Sequence Changes in a Minibinder Against a Bacterial Pterin-4-alpha-carbinolamine Dehydratase

The target is a putative pterin-4-alpha-carbinolamine dehydratase from Bacteria, a member of an enzyme family that helps recycle pterin cofactors. The binder is a minibinder of 67 residues.

Target sequence: MTLASEAFDGSKENARQVTETEQADLLKHIPSWQTVLEEGASKLKREYKFKNFVEALAFTNKVGNLAESEDHHPDILLEYGKATVTWWSHNIKGLHRNDFIMAARTDGLYE
Starting binder sequence: DDDDRDYIYILRLSFKYKDKKGNEMEDGMTIEVRLTPGNTKEDRERALELLSEQLKLWIKTVERRNQ

Folding the sequences together gives this model.
């Protein structure tokens, strides 16, 4: 079973941030992603490169559609030939296991 | 139709709601598009179409949670 195929946990009642050990293990599945601290919250970030604007825009749209599939949404910066995707969880002000699942699924949209 | 100006389009979306147990919940999404000098009218139009489509999807999310 891959991380991308893991079921998204829609339960909010006892949502918590991943531990350092959990994060280290999860990052092994998404080696192109970095954790960053922005505005007091830990987030997952990756830049994706493309040859032109049309391809970066198509990817951005796919990520938006992926977000709707689990009702969980990233931040996206679209530039010429580049899309930067940031996953994090507003409810806990940091990283839930779900964010790693979504990051892995986002990688699956990239060719 | 190249343009020597920067264009920045920002779609910033947020929604606060209560789950079935009454807990306060929040979701949000920002899509920012940065078009540097040399951008074309076609790319500007594509960017606006992207933002429109993503807004339509977001509205469905809000409607689902109000049910």
């Amino acid at each position: 079973m891959t991380l991308a195929s893991e079921a998204f946990d829609g339960s909010k009642e006892n949502a918590r941030q991943v531990t350092e050990t959990e994060q280290a293990d999860l990052l092994k599945h998404i080696p192109s992603w970095q954790t960053v601290l922005e505005e007091g919250a830990s987030k997952l970030k990756r830049e994706y490169k493309f040859k032109n604007f049309v391809e970066a825009l198509a990817f951005t749209n796919k990520v938006g559609n992926l977000a709707e599939s689990e009702d969980h949404h990233p931040d996206i910066l679209l530039e010429y030939g580049k899309a930067t995707v940031t996953w994090w969880s507003h409810n806990i002000k940091g990283l839930h296991r779900n964010d790693f699942i979504m990051a892995a699924r986002t990688d699956g949209l990239y060719e | 139709d190249d343009d020597d100006r920067d264009y920045i389009y920002i779609l910033r979306l947020s929604f606060k709601y209560k789950d079935k147990k009454g807990n306060e919940m929040e979701d949000g999404m920002t899509i920012e598009v940065r078009l540097t000098p040399g951008n074309t009218k076609e790319d500007r139009e594509r960017a606006l179409e992207l933002l429109s489509e993503q807004l339509k999807l977001w509205i469905k999310t809000v409607e689902r949670r109000n049910q």

The site combines a target helix, an exposed strand and nearby loops. The helix offers Phe53, Val54, Leu57, Thr60, Asn61, Gly64 and Glu68; the strand runs from Asp75 to Glu79; the loops contribute Asp71, His73, Pro74, His90 and Asn91. Binder strand 2 pairs with the target strand through backbone hydrogen bonds, and binder helix 1 lies against the target helix.

The structures and outcomes below are all computed, read from how a model rates each interface, and none is measured. Each design alters the current lead, which at first is the starting binder, and replaces it only if predicted to bind better.

1. The first design makes two changes, R34K in binder strand 2 and R64K in binder helix 1. The predicted verdict on the pair is much reduced binding. In the current lead, Arg34 lies against target Leu77 and Glu79, while Arg64 forms salt bridges with target Glu68 and Asp71. The model finds no reliable placement for either lysine. Lysine keeps the positive charge but lacks arginine's broader head group, which may matter here; the two changes are not separated. The current lead stands.

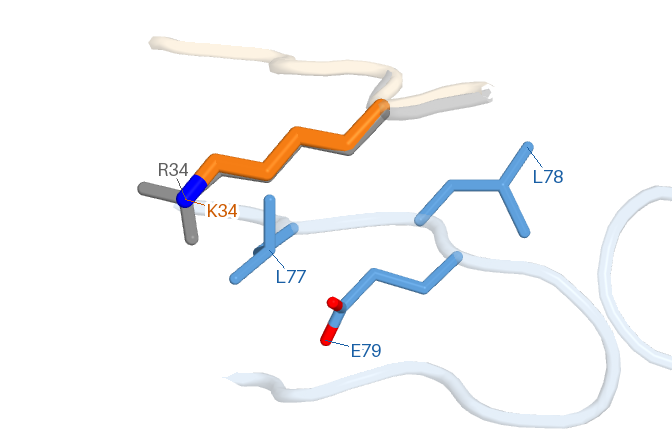
Close-up of R34K with target residues Leu77, Leu78 and Glu79; the old side chain is gray, the new one orange and the target's residues blue. The close-ups each come from a single predicted structure, whose polar contacts are dashed; the text counts only contacts that most of the models share.

2. The next design pairs M29I in strand 2 with A47T in helix 1. With both in place, predicted binding falls. Ile29 keeps Met29's contacts with target His73 and Pro74. At position 47, alanine sits against target Phe53, whereas threonine makes only slight contact with Phe53 and Leu57. Threonine's polar group may suit this nonpolar patch less well, but the design cannot say which change costs more. Neither is carried forward.

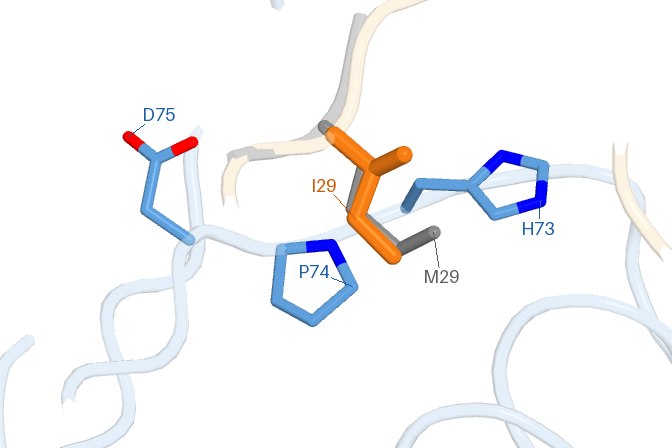
Close-up of M29I with target residues His73, Pro74 and Asp75.

3. This design carries E26F and D27V, neighbors in strand 2. With them, the binder is predicted to hold the target far less firmly. Glu26 rests on target His90 and its backbone hydrogen-bonds to Asn91; Asp27 hydrogen-bonds to His73. The modelled position of the new pair is too uncertain to read contacts from. Both changes swap an acidic side chain for a nonpolar one beside histidines, a plausible reason for the loss, though their shares are unknown. The current lead is kept.

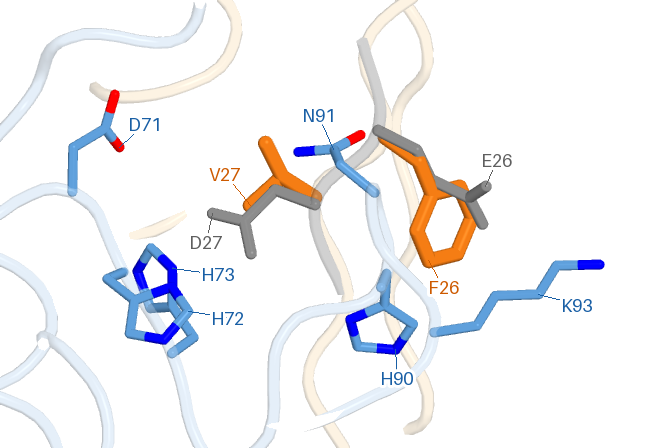
Close-up of D27V and E26F with target residues Asp71, His72, His73, His90, Asn91 and Lys93.

4. The single change here is L35Y, in strand 2. Computed scoring against the target places it far below the current lead. Leu35 packs against target Phe53, and the model gives no dependable position for its replacement. Tyrosine is larger and carries a polar hydroxyl, so it may fit poorly where leucine sits. Leu35 stays.

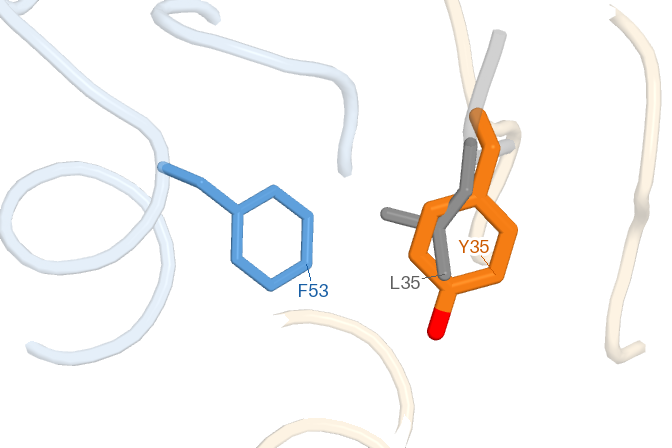
Close-up of L35Y with target residue Phe53.

5. L50R changes the middle of helix 1. The thing to know about it is that it is predicted to weaken the interaction with the target severely. Leu50 packs on target Leu57, Thr60 and Asn61; the arginine has no trustworthy modelled pose. Putting a charge where a nonpolar side chain meets Leu57 is a likely cost. The change is dropped.

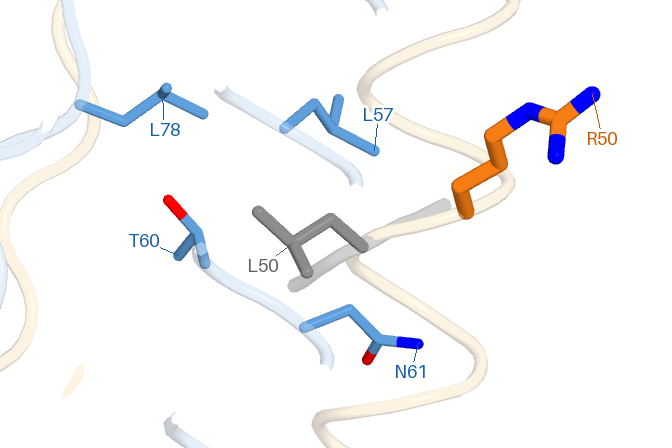
Close-up of L50R, laid onto the earlier design's pose, with target residues Leu57, Thr60, Asn61 and Leu78.

6. Q54E lies one helical turn further along helix 1. By prediction, it is a heavy loser for binding the target. Gln54 hydrogen-bonds to target Asn61 and packs against Gly64, but the model is unsure where the glutamate would sit. The two side chains are similar in size, so the added negative charge is the likelier problem. Gln54 remains.

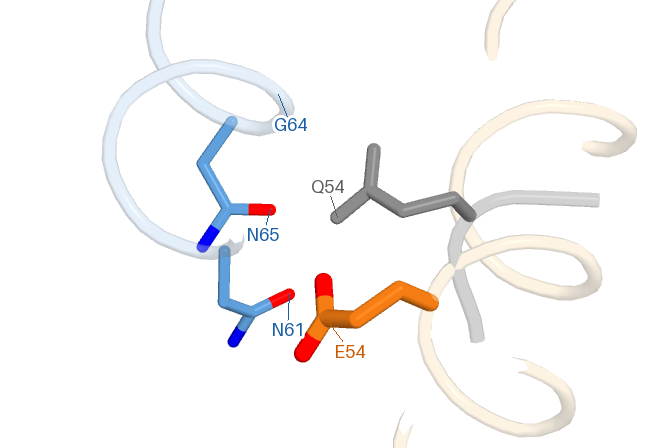
Close-up of Q54E, laid onto the earlier design's pose, with target residues Asn61, Gly64 and Asn65.

7. Q54S tests the same position with a different residue. The predicted verdict is again much reduced binding. Serine is polar and uncharged, like glutamine, but much shorter, and it too lacks a confident modelled placement. It may be unable to reach Asn61 and Gly64 as glutamine does. Together with the previous design, this suggests that both length and neutrality matter here. The current lead is unchanged.

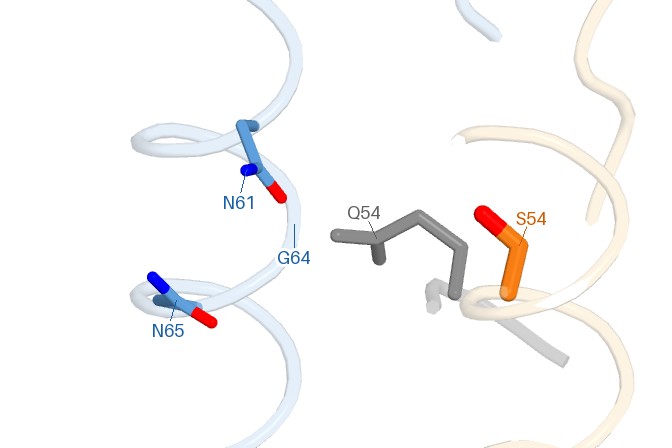
Close-up of Q54S with target residues Asn61, Gly64 and Asn65.

8. R46A shortens a side chain in helix 1. With it in place, predicted binding rises sharply. Arg46 packs on target Val54, while Ala46 makes only a light contact with Leu57. The contacts alone do not explain a gain. One possible reason is that a small nonpolar residue suits this surface better than a long charged one. R46A is carried forward, and the design becomes the current lead.

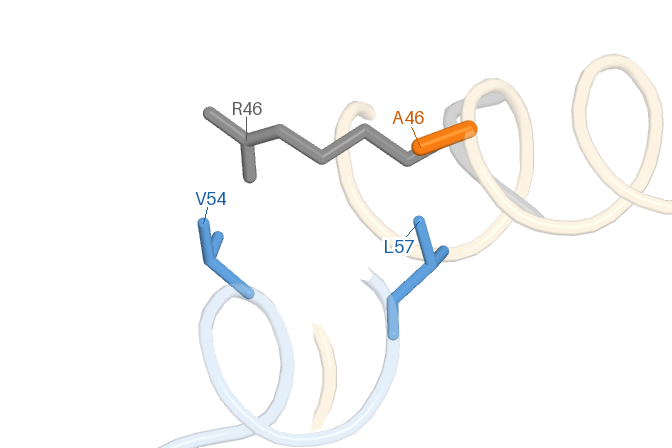
Close-up of R46A with target residues Val54 and Leu57.

9. E26D and I31T, both in strand 2, are added to the new lead. With them, the binder is predicted to hold the target far less firmly. Asp26 only grazes target His90, where Glu26 packs, and Thr31 loses a slight contact with Thr60 while keeping one with Ile76. Elsewhere, Lys21 loses its salt bridge with Glu13, Met25 its packing on Lys12, and Asp27 its hydrogen bond to His73; Arg65 gains a salt bridge with Asp71. Both new side chains are smaller, which may loosen the edge, but the effects are not separated. Neither is kept.

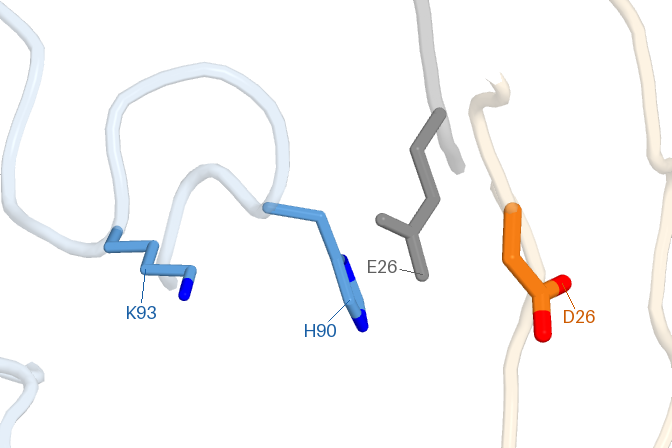
Close-up of E26D with target residues His90 and Lys93.

10. L50F returns to the middle of helix 1. Computed scoring against the target places it roughly level with the current lead. Phe50 packs on the same target residues as Leu50: Leu57, Thr60 and Asn61. Both side chains are large and nonpolar, which probably explains the tolerance. Ile31 gains packing on Ile76 and Arg65 a salt bridge with Asp71, but Asp27 loses its contacts with His73 and Gln54 its hydrogen bond to Asn61. The change is not carried forward.

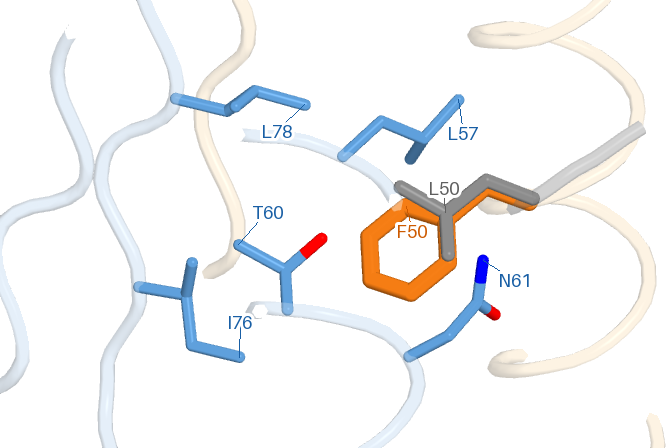
Close-up of L50F with target residues Leu57, Thr60, Asn61, Ile76 and Leu78.

11. E32Y falls in the center of strand 2. The thing to know about it is that it is predicted to weaken the interaction with the target severely. Tyr32 keeps the backbone hydrogen bonds with target Ile76 and Leu78 and the packing on Leu77, so its own contacts do not explain the result. Nearby, Asp27 loses packing on His73, Arg34 on Leu77 and Thr61 on Asp71. Glu32 stays.

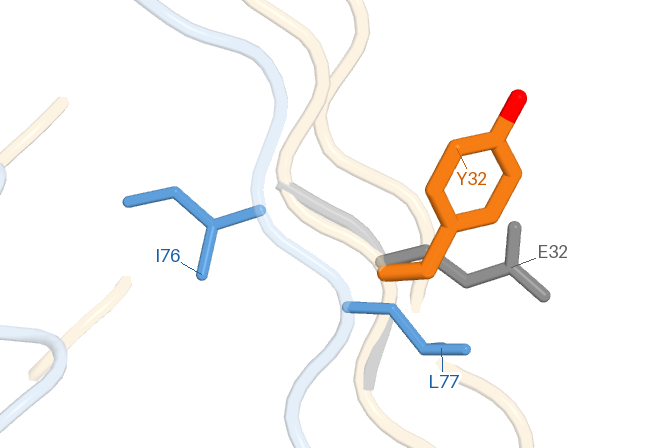
Close-up of E32Y with target residues Ile76 and Leu77.

12. I31V trims a single side chain in strand 2. By prediction, it is a heavy loser for binding the target. Ile31 lightly touches target Thr60 and Ile76; Val31 reaches only Ile76. Valine is nonpolar too, so its smaller size is the likely drawback. Asp27 also loses packing on His73 and Gln54 on Gly64, while Thr30 gains a hydrogen bond to Asp75. The current lead keeps Ile31.

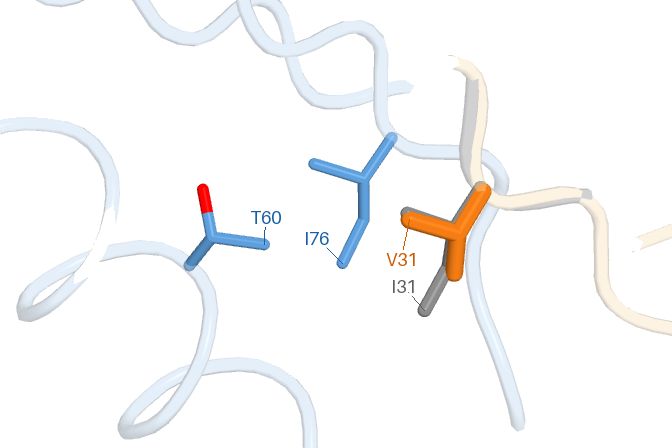
Close-up of I31V with target residues Thr60 and Ile76.

13. This design combines G38K, in a binder loop, with L50F in helix 1. The predicted verdict on the pair is improved binding. Gly38 hardly meets target Tyr80, whereas Lys38 packs on it; Phe50 again covers Leu57, Thr60 and Asn61. L50F alone is roughly neutral on the same background, so the gain appears only with G38K present. Lysine's longer side chain may help by covering Tyr80, though G38K is not tested alone. Both changes join R46A in the current lead.

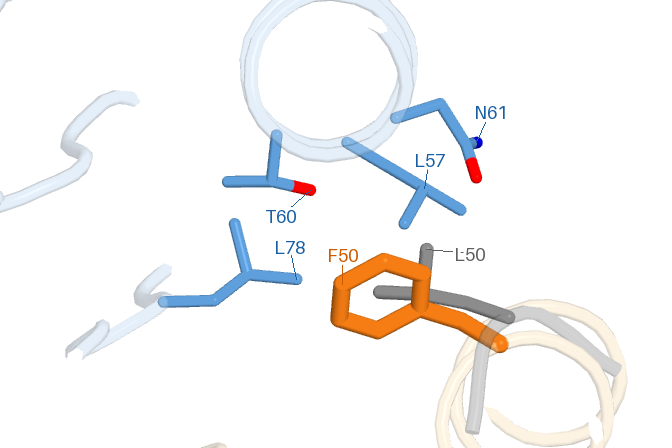
Close-up of L50F with target residues Leu57, Thr60, Asn61 and Leu78.

14. G28Q in strand 2 and T61F in helix 1 are made together. With both in place, predicted binding stays about level. Gln28 packs on target His90, and Phe61 packs on Asp71 and His73, where the original residues make only slight contacts. Glu26 also regains contacts with His90 and Asn91, but Arg65 loses its hydrogen bond to the backbone of Asp71. The contacts do not show why the added packing brings no clear gain. Neither change is kept.

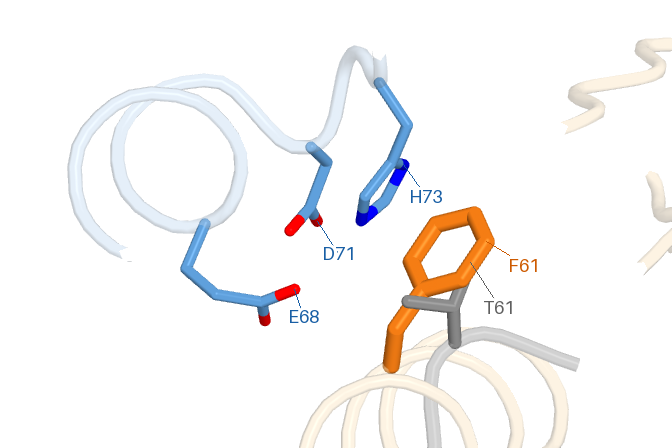
Close-up of T61F with target residues Glu68, Asp71 and His73.

15. R65H sits near the end of helix 1. With it, the binder is predicted to hold the target about as firmly as before. Arg65 has a salt bridge with target Asp71 and a hydrogen bond to its backbone; His65 keeps a hydrogen bond to Asp71. That retained polar link may be why little changes. Asn23, Glu26 and Asp27 also gain contacts with Lys12, His90 and His73, respectively. Arg65 remains in the lead.

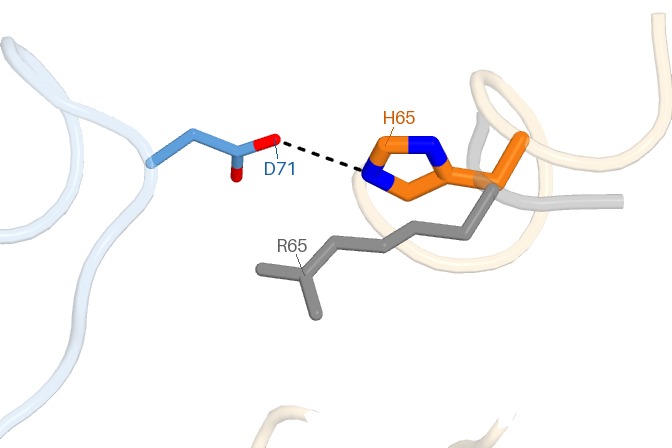
Close-up of R65H with target residue Asp71.

16. M25Q in strand 2 is joined by N66L near the end of helix 1. Computed scoring against the target places the pair roughly level with the current lead. Met25 packs on target Lys12 and Asn91, while Gln25 only brushes them; position 66 has no steady target contact before or after. Ile31 loses packing on Ile76 and Arg34 on Leu77, and the contacts do not explain why these losses cost so little. Neither change is adopted.

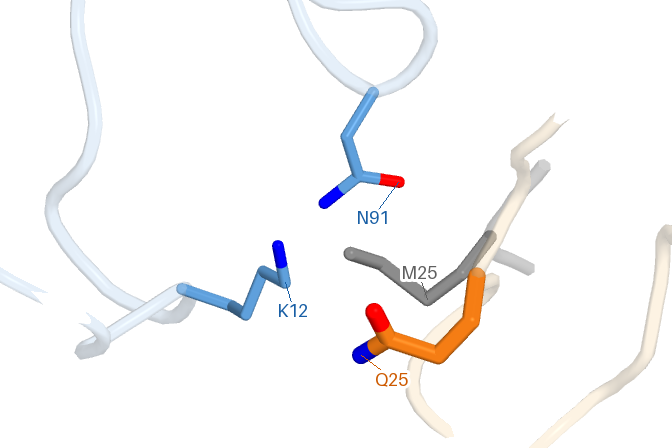
Close-up of M25Q with target residues Lys12 and Asn91.

The best design overall is the thirteenth, which carries R46A, G38K and L50F. It is predicted to bind far better than the starting binder.

Final binder sequence: DDDDRDYIYILRLSFKYKDKKGNEMEDGMTIEVRLTPKNTKEDREAALEFLSEQLKLWIKTVERRNQ

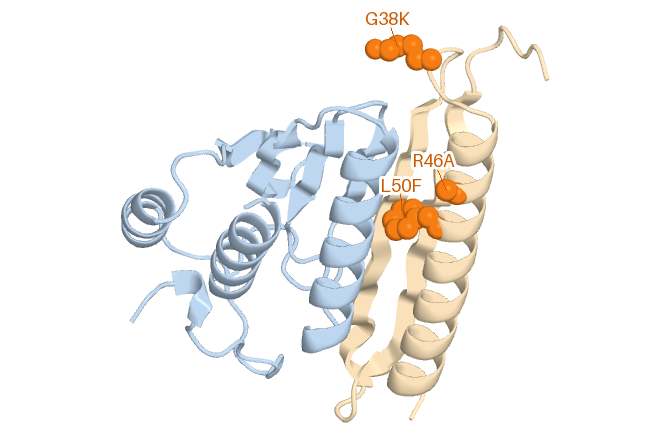
The whole final complex, with the target pale blue, the binder pale orange and the side chains that differ from the start shown as orange spheres.

What this target wants from a binder, as far as the predictions go, is a well-paired strand beside a largely nonpolar helix face. In strand 2, they favor isoleucine at 31, glutamate at 32 and leucine at 35; valine at 31 and tyrosine at 32 or 35 are each strongly disfavored. Position 34 appears to prefer arginine to lysine, but that evidence is shared with position 64. Acidic residues at 26 and 27 look useful near His73 and His90, again from a joint test.

On helix 1, the predictions favor a large nonpolar residue at 50, where leucine and phenylalanine both serve and arginine does not. They favor alanine over arginine at 46. Glutamine at 54 outperforms both glutamate and serine, although its contacts are not prominent in the final interface. Near Asp71, position 65 accepts arginine or histidine.

Lysine at 38, reaching Tyr80, is a promising addition, tested only alongside phenylalanine at 50. The main things to avoid are a charge against Leu57, trimming the side chain at 31, and assuming that more contacts mean stronger predicted binding.